The target was the PRC-barrel domain containing protein from Haloarcula salina.

Target sequence, possibly a single domain: MGETPLRLSAMSTAQITDDDVGKTVVAEDGTEIGIVSGYRYGTAYVDPDPGLTTKLKTKLGWEDTDDDDGYPLQQEAVDTVTDDEIRLHSNL

Starting minibinder: MISKKEKNQVAIFIKNAYKENGLKKLSIKEVQQMLKNYSDDDWEKLIKIKESGDDKAVLEFLKSK

Modelled complex:
Amino acid sequence: MGETPLRLSAMSTAQITDDDVGKTVVAEDGTEIGIVSGYRYGTAYVDPDPGLTTKLKTKLGWEDTDDDDGYPLQQEAVDTVTDDEIRLHSNL
Amino acid sequence: MISKKEKNQVAIFIKNAYKENGLKKLSIKEVQQMLKNYSDDDWEKLIKIKESGDDKAVLEFLKSK
Repeated sequence: MGETPLRLSAMSTAQITDDDVGKTVVAEDGTEIGIVSGYRYGTAYVDPDPGLTTKLKTKLGWEDTDDDDGYPLQQEAVDTVTDDEIRLHSNL
Repeated sequence: MISKKEKNQVAIFIKNAYKENGLKKLSIKEVQQMLKNYSDDDWEKLIKIKESGDDKAVLEFLKSK
């Protein structure tokens, strides 16, 4: 019985896992957002590119109060996951 | 052959090693710049140290360069 393939949701192209640590996060226009620096409690965390504008951080839901553990990346923001990149939706 | 993803994982490890040892705070970009001219042999050694999880070993390796 122990066949719950849905438990492998990490195999979906939109699902981020700890295997994605090290991938570059990019906006649809190619702007480098940051790098996935960790995966904790089912959530990927991003070490932001130092050059990110405040406007873009606000669109991502990232406040300027934290620069030690990275910022959580919402699954809803993820459009495409490739071998080297996580591409975000254009409305972000 | 070390992928971009693996290079970034090494950079993350080094940034965390600095943080955990009370050293200066580095961005991932700053660590990438530190490693810019490392040889393939240097990268193989870095990957092994990262896999071991030995923060002090990576700091000593960087000092030797």

Nothing here was measured; every structure and every effect on binding is a computed prediction.

## Mutant 1: K29S and E60A

In the binder's second helix, K29 formed salt bridges with target E32 and D49, while E60, in the fourth helix, had no lasting contact. The prediction flagged K29S with E60A as possibly neutral for affinity, so the starting design remained the baseline. S29 rested against target P50, and binder K4 paired with target E32, perhaps offsetting the lost bridges.

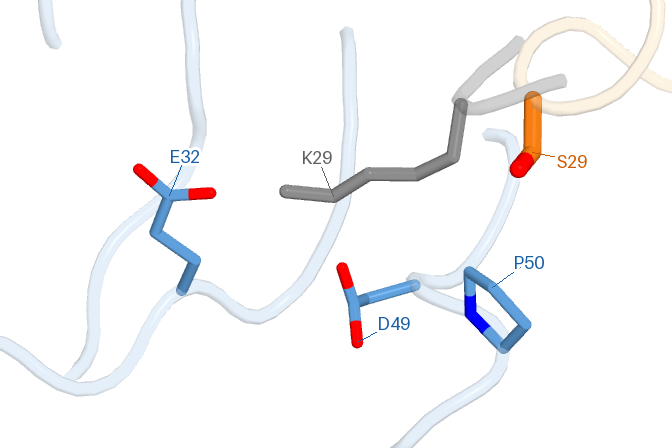
K29S beside target E32, D49 and P50, with the old side chain gray, the new one orange and target residues blue. Throughout, dashed lines are the polar contacts of just the one model drawn; some don't hold up in repeat predictions, and the text doesn't count them.

## Mutant 2: Q33E

Q33E added an acid to helix 2, where the glutamine had no regular partner on the target. The predicted binding verdict was steady. The glutamate found no partner either, which probably explains why it mattered so little.

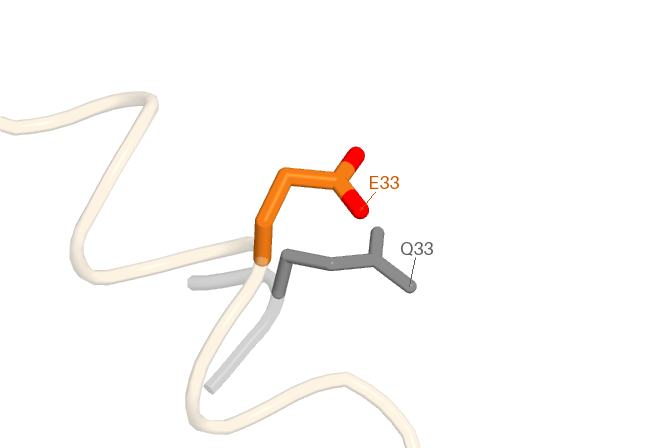
Q33E, with no target residue near enough to draw.

## Mutant 3: K29S

K29S alone removed the lysine that bridged target E32 and D49. In this mutant, the binder's predicted hold was unchanged. Again the serine met target P50 and binder K4 picked up target E32, suggesting that the original salt bridges were replaceable.

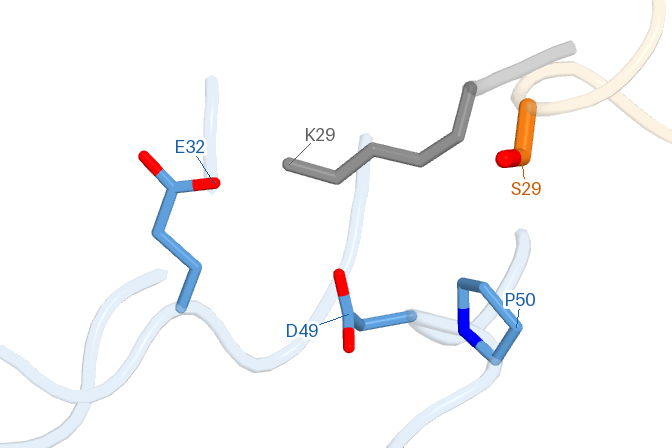
K29S with target E32, D49 and P50.

## Mutant 4: K5F and K15A

In helix 1, binder K5 had a salt bridge and a backbone hydrogen bond with target D19 and lay against G22 and K23; binder K15 grazed target D47. K5F with K15A was flagged as unlikely to shift computed affinity. F5 kept the packing without the polar bonds, and the backbone of binder I28 gained a hydrogen bond to target D47, possibly compensating.

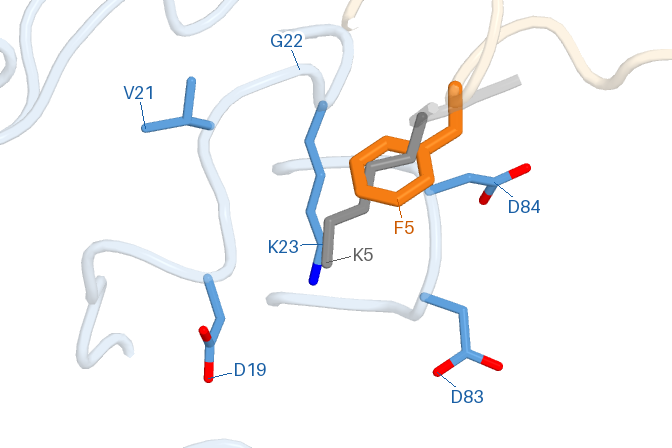
K5F among target D19, V21, G22 and K23.

## Mutant 5: N8Q and K56E

N8Q lengthened a helix 1 residue that hydrogen-bonded to the target's G22 backbone and leaned on G22 and I35. K56E reversed a charge in helix 4, off the interface. The modelled verdict on binding was no real change. Q8 kept the old contacts and added a hydrogen bond to target T24, which may have been worth little more than a bond to water.

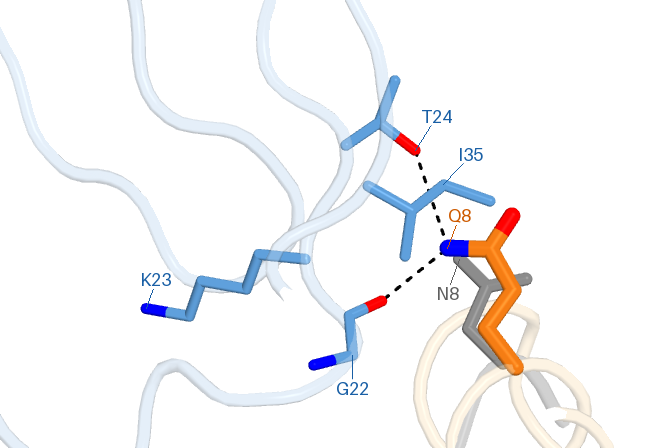
N8Q with target G22, K23, T24 and I35.

## Mutant 6: K29S and Q33S

K29S again removed the bridges to target E32 and D49, now alongside Q33S at a position with no stable contact. The binder was predicted to hold on about as well as before. S29 touched target P50, binder K4 paired with target E32, and binder K15 hydrogen-bonded to the target's D68 backbone. Gains and losses apparently balanced.

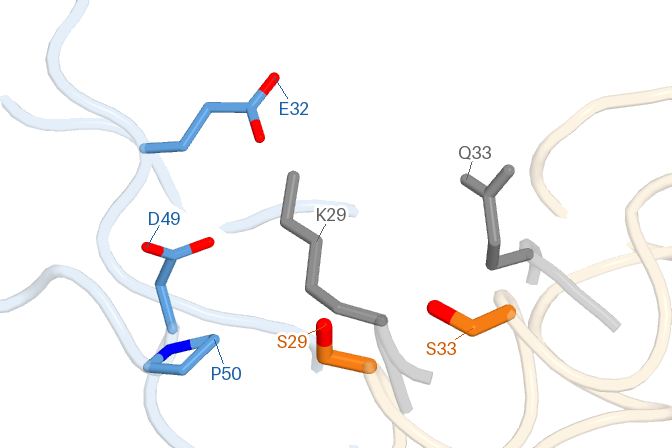
K29S and Q33S with target E32, D49 and P50.

## Mutant 7: N8R and I12F

N8R and I12F enlarged neighbours on one face of helix 1, where N8 had met target G22 and I35, and I12 had rested on target S37. The prediction flagged a possible large loss of affinity, and the pair was dropped. No reliable bound arrangement emerged, so there were no new contacts to read. Crowding against the target's strands is a plausible cause, though neither change can be blamed alone.

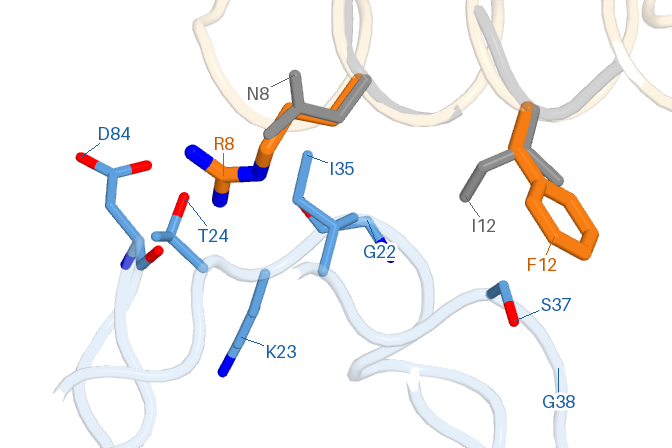
N8R and I12F laid onto the baseline's pose, near target G22, T24, I35 and S37.

## Mutant 8: Q9E and K25F

Binder Q9, in helix 1, hydrogen-bonded to the target's V21 backbone, and binder K25, in a loop, paired with target D67. For Q9E with K25F, predicted binding held steady. E9 only brushed target V21 and G22, while F25 settled against target D68. Binder K5 gained contacts with target D20 and V21, which may have cushioned the losses.

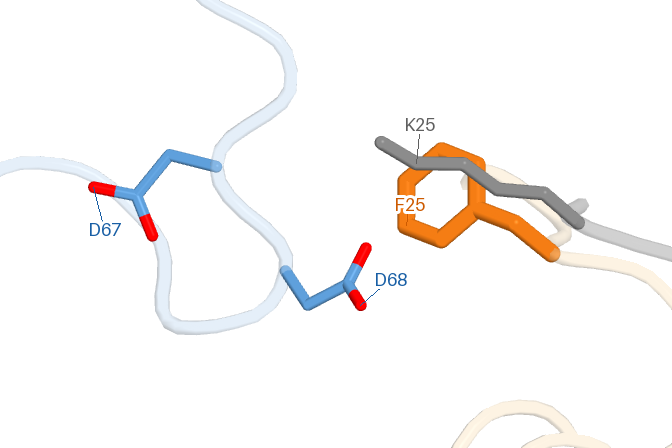
K25F with target D67 and D68.

## Mutant 9: K15E and K19I

K15E and K19I replaced helix 1 lysines, the first skimming target D47 and the second bridging to target D69. This mutant's predicted hold was weaker, and it was set aside. E15 sat near the like-charged D47, and I19 had no lasting contact. Making the helix more negative beside these acids probably hurt, although the changes were not separated.

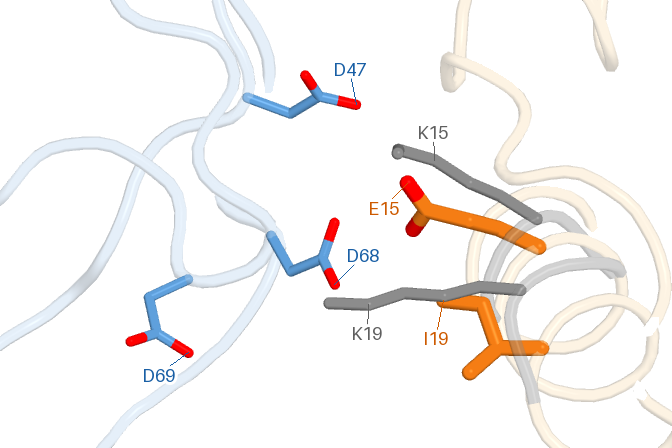
K15E and K19I with target D47, D68 and D69.

## Mutant 10: I28T and K29Y

In helix 2, binder I28 lay against target I35 and D47, and binder K29 still bridged target E32 and D49. I28T with K29Y was flagged for a possible gain in computed affinity and became the baseline.

T28 stayed against target D47 and hydrogen-bonded to it. Y29 hydrogen-bonded to target E32 and spread across G34, I35, P48, D49 and P50. Tyrosine plausibly suits this patch because its ring can cover nonpolar surface while its hydroxyl engages an acid, but the gain belongs to the pair.

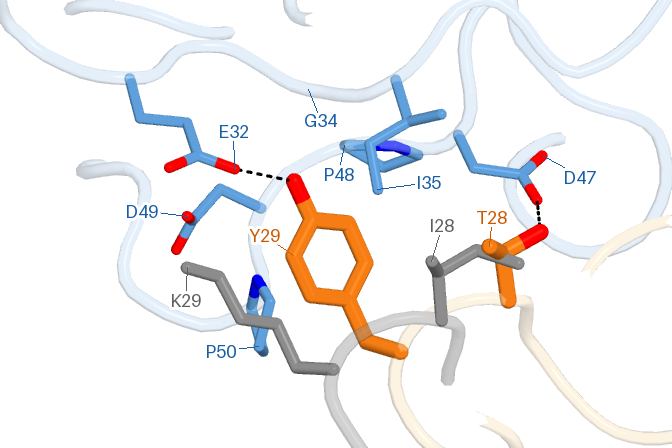
I28T and K29Y with target E32, G34, I35 and D47 through P50.

## Mutant 11: Y29L and Q32T

Y29L removed the ring that spanned the target from E32 to P50, and Q32T shortened a helix 2 residue that grazed target I35. The verdict was that predicted binding worsened, so neither was kept. L29 reached only target D49 and P50, and T32 lost touch, although binder T28 gained contact with target I35. The smaller footprint of leucine is a likely contributor.

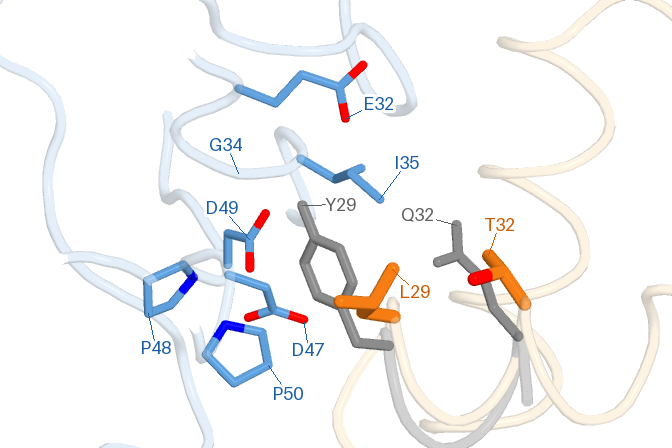
Y29L and Q32T with target E32, G34, I35 and D47 through P50.

## Mutant 12: M1S and E51D

M1S changed the binder's first residue and E51D shortened an acid in helix 3, neither of which had a consistent target contact. This mutant's hold was predicted to be stronger, and both changes joined the baseline. The new residues also stayed off the target, so the contacts do not explain the gain.

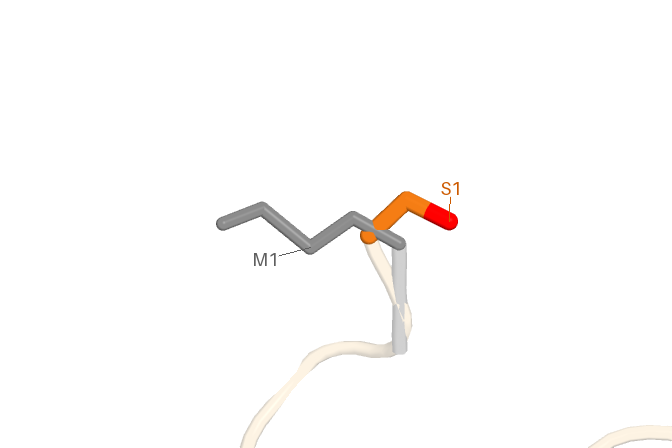
M1S, with no target residue in drawing range.

## Mutant 13: N21H

N21H replaced a helix 1 asparagine that did not regularly meet the target. The prediction flagged it as possibly making no difference to affinity, and it was not adopted. H21 was equally unengaged, consistent with a position outside the interface.

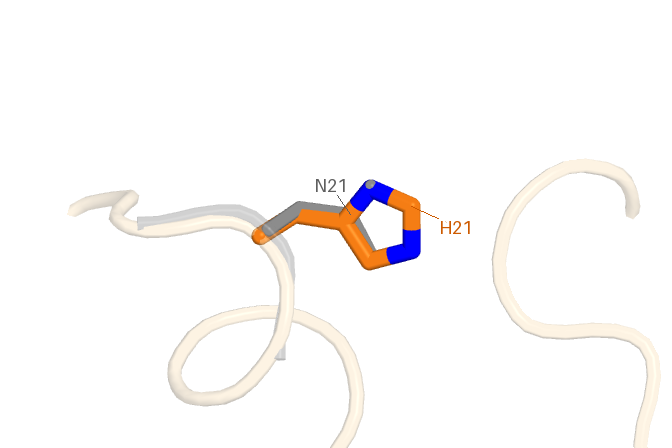
N21H, with no target residue close enough to show.

## Mutant 14: Q32L

Q32L made a helix 2 position nonpolar where glutamine had lightly touched target I35. Predicted binding improved, and the change entered the baseline. The leucine itself still only brushed I35, but binder T28 now rested on that residue too. Leucine may have helped seat or stabilize the helix, since it favors helical structure.

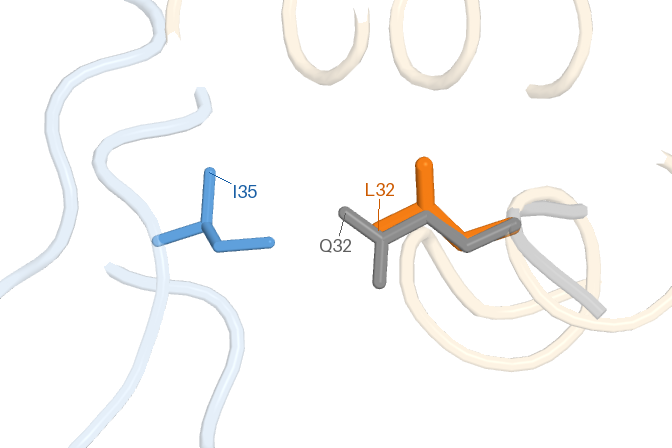
Q32L beside target I35.

## Mutant 15: T28I and N37G

T28I restored the isoleucine where threonine touched target I35 and hydrogen-bonded to D47; N37G altered a binder loop residue with no firm contact. The modelled hold was unchanged, and the baseline stood. I28 lay against target I35, S37 and D47 and bonded to D47 through its backbone, while binder G37 stayed clear. This hints that tyrosine mattered more than threonine in mutant 10.

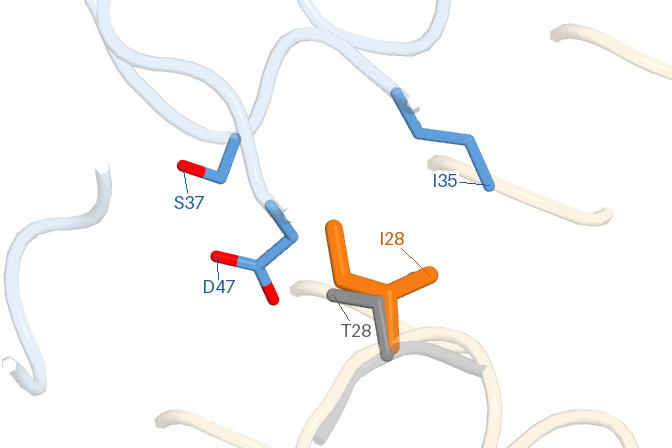
T28I with target I35, S37 and D47.

## Mutant 16: K19R

K19R kept the positive charge of the helix 1 residue paired with target D69. It was flagged as possibly neutral for predicted affinity and left behind. R19 lost the bridge and just skimmed target D68, suggesting that this particular pairing was dispensable.

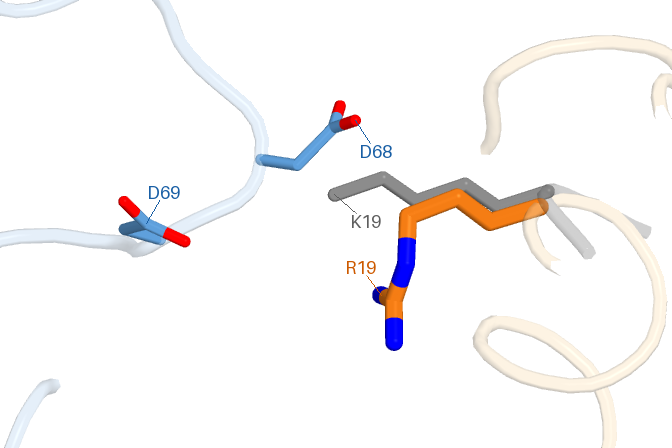
K19R with target D68 and D69.

## Mutant 17: K15E and Y29H

By now binder K15 formed a salt bridge with target D47, while binder Y29 bonded to target E32 and covered the patch around I35 and P50. The computed verdict on K15E with Y29H was steady binding, leaving the baseline in place.

E15 had no stable contact, and the links from binder K19 to target D69 and from binder T28's hydrogen bond to target D47 were lost. However, H29 covered much of the same patch and hydrogen-bonded to target D47 and the P48 backbone. This polar ring may have made up for the losses.

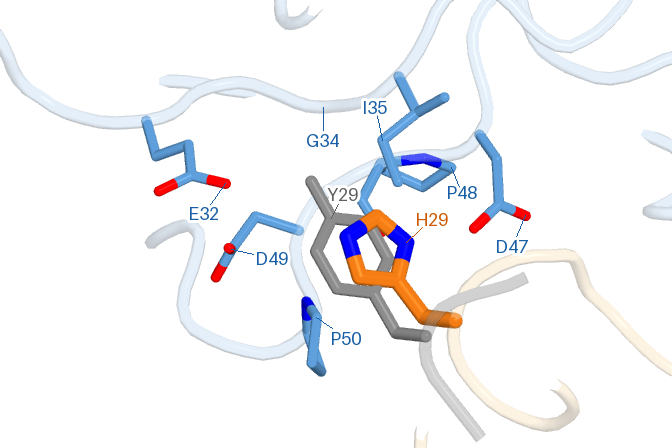
Y29H with target E32, G34, I35 and D47 through P50.

## Mutant 18: Y29F and L32V

Y29F removed the hydroxyl that bonded to target E32, and L32V shortened the leucine beside target I35. Here the binder's predicted hold weakened, and the pair was discarded. F29 kept most of the packing but lost target E32, and V32 no longer reached the target. The missing hydrogen bond, valine's poorer fit in helices, or both could be responsible.

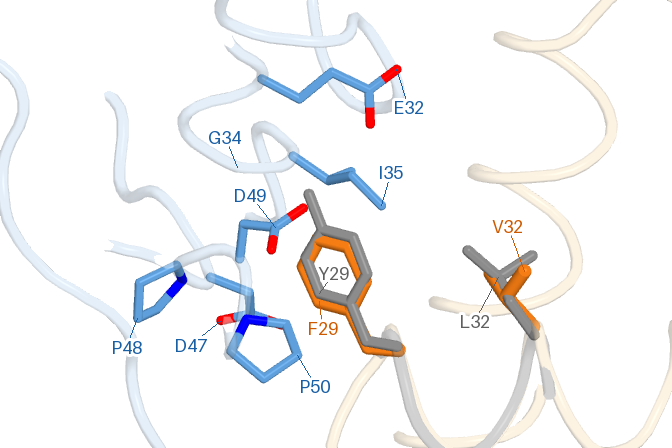
Y29F and L32V with target E32, G34, I35 and D47 through P50.

## Mutant 19: K25R and T28S

Binder K25 now lay against target D68 in a salt bridge, and binder T28 touched target I35 and bonded to D47. The prediction flagged K25R with T28S as possibly leaving affinity as it was, and neither was kept. R25 preserved the bridge, and S28 bonded to target D47 through side chain and backbone while giving up I35. Similar chemistry apparently did a similar job.

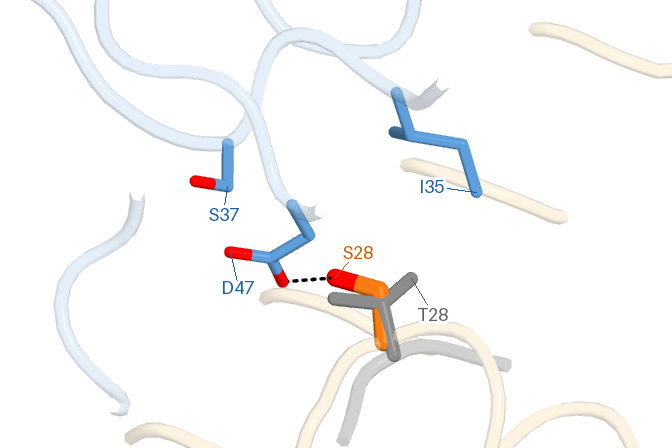
T28S with target I35, S37 and D47.

## The final design

The best design carried M1S, I28T, K29Y, Q32L and E51D. It was predicted to bind far better than the start, with a confidently modelled interface.

Final sequence: SISKKEKNQVAIFIKNAYKENGLKKLSTYEVLQMLKNYSDDDWEKLIKIKDSGDDKAVLEFLKSK

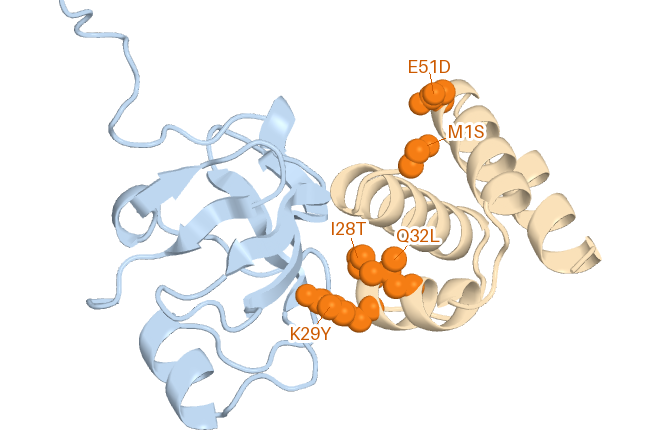
The final complex, with the target pale blue, the binder pale orange and side chains that differ from the start as orange spheres.

## What this target wants

In binder helix 2, the predictions favor a ring that can hydrogen-bond at position 29, lying across target G34, I35, D49 and P50. Tyrosine served, and histidine was tolerated. Leucine and phenylalanine appeared in poorer mutants, though each came with a change at binder position 32, where leucine was favored over glutamine. Binder position 28 accepted threonine, serine or isoleucine against target D47.

In helix 1, the predictions favor modest side chains against the target's strands: an amide at position 8 for the G22 backbone, and isoleucine at 12 against S37. Around them, binder lysines 4, 15, 19 and 25 met target acids, though individual salt bridges were often expendable. The combinations to avoid here are bulky residues at both 8 and 12, and an acid at 15 together with loss of the positive charge at 19.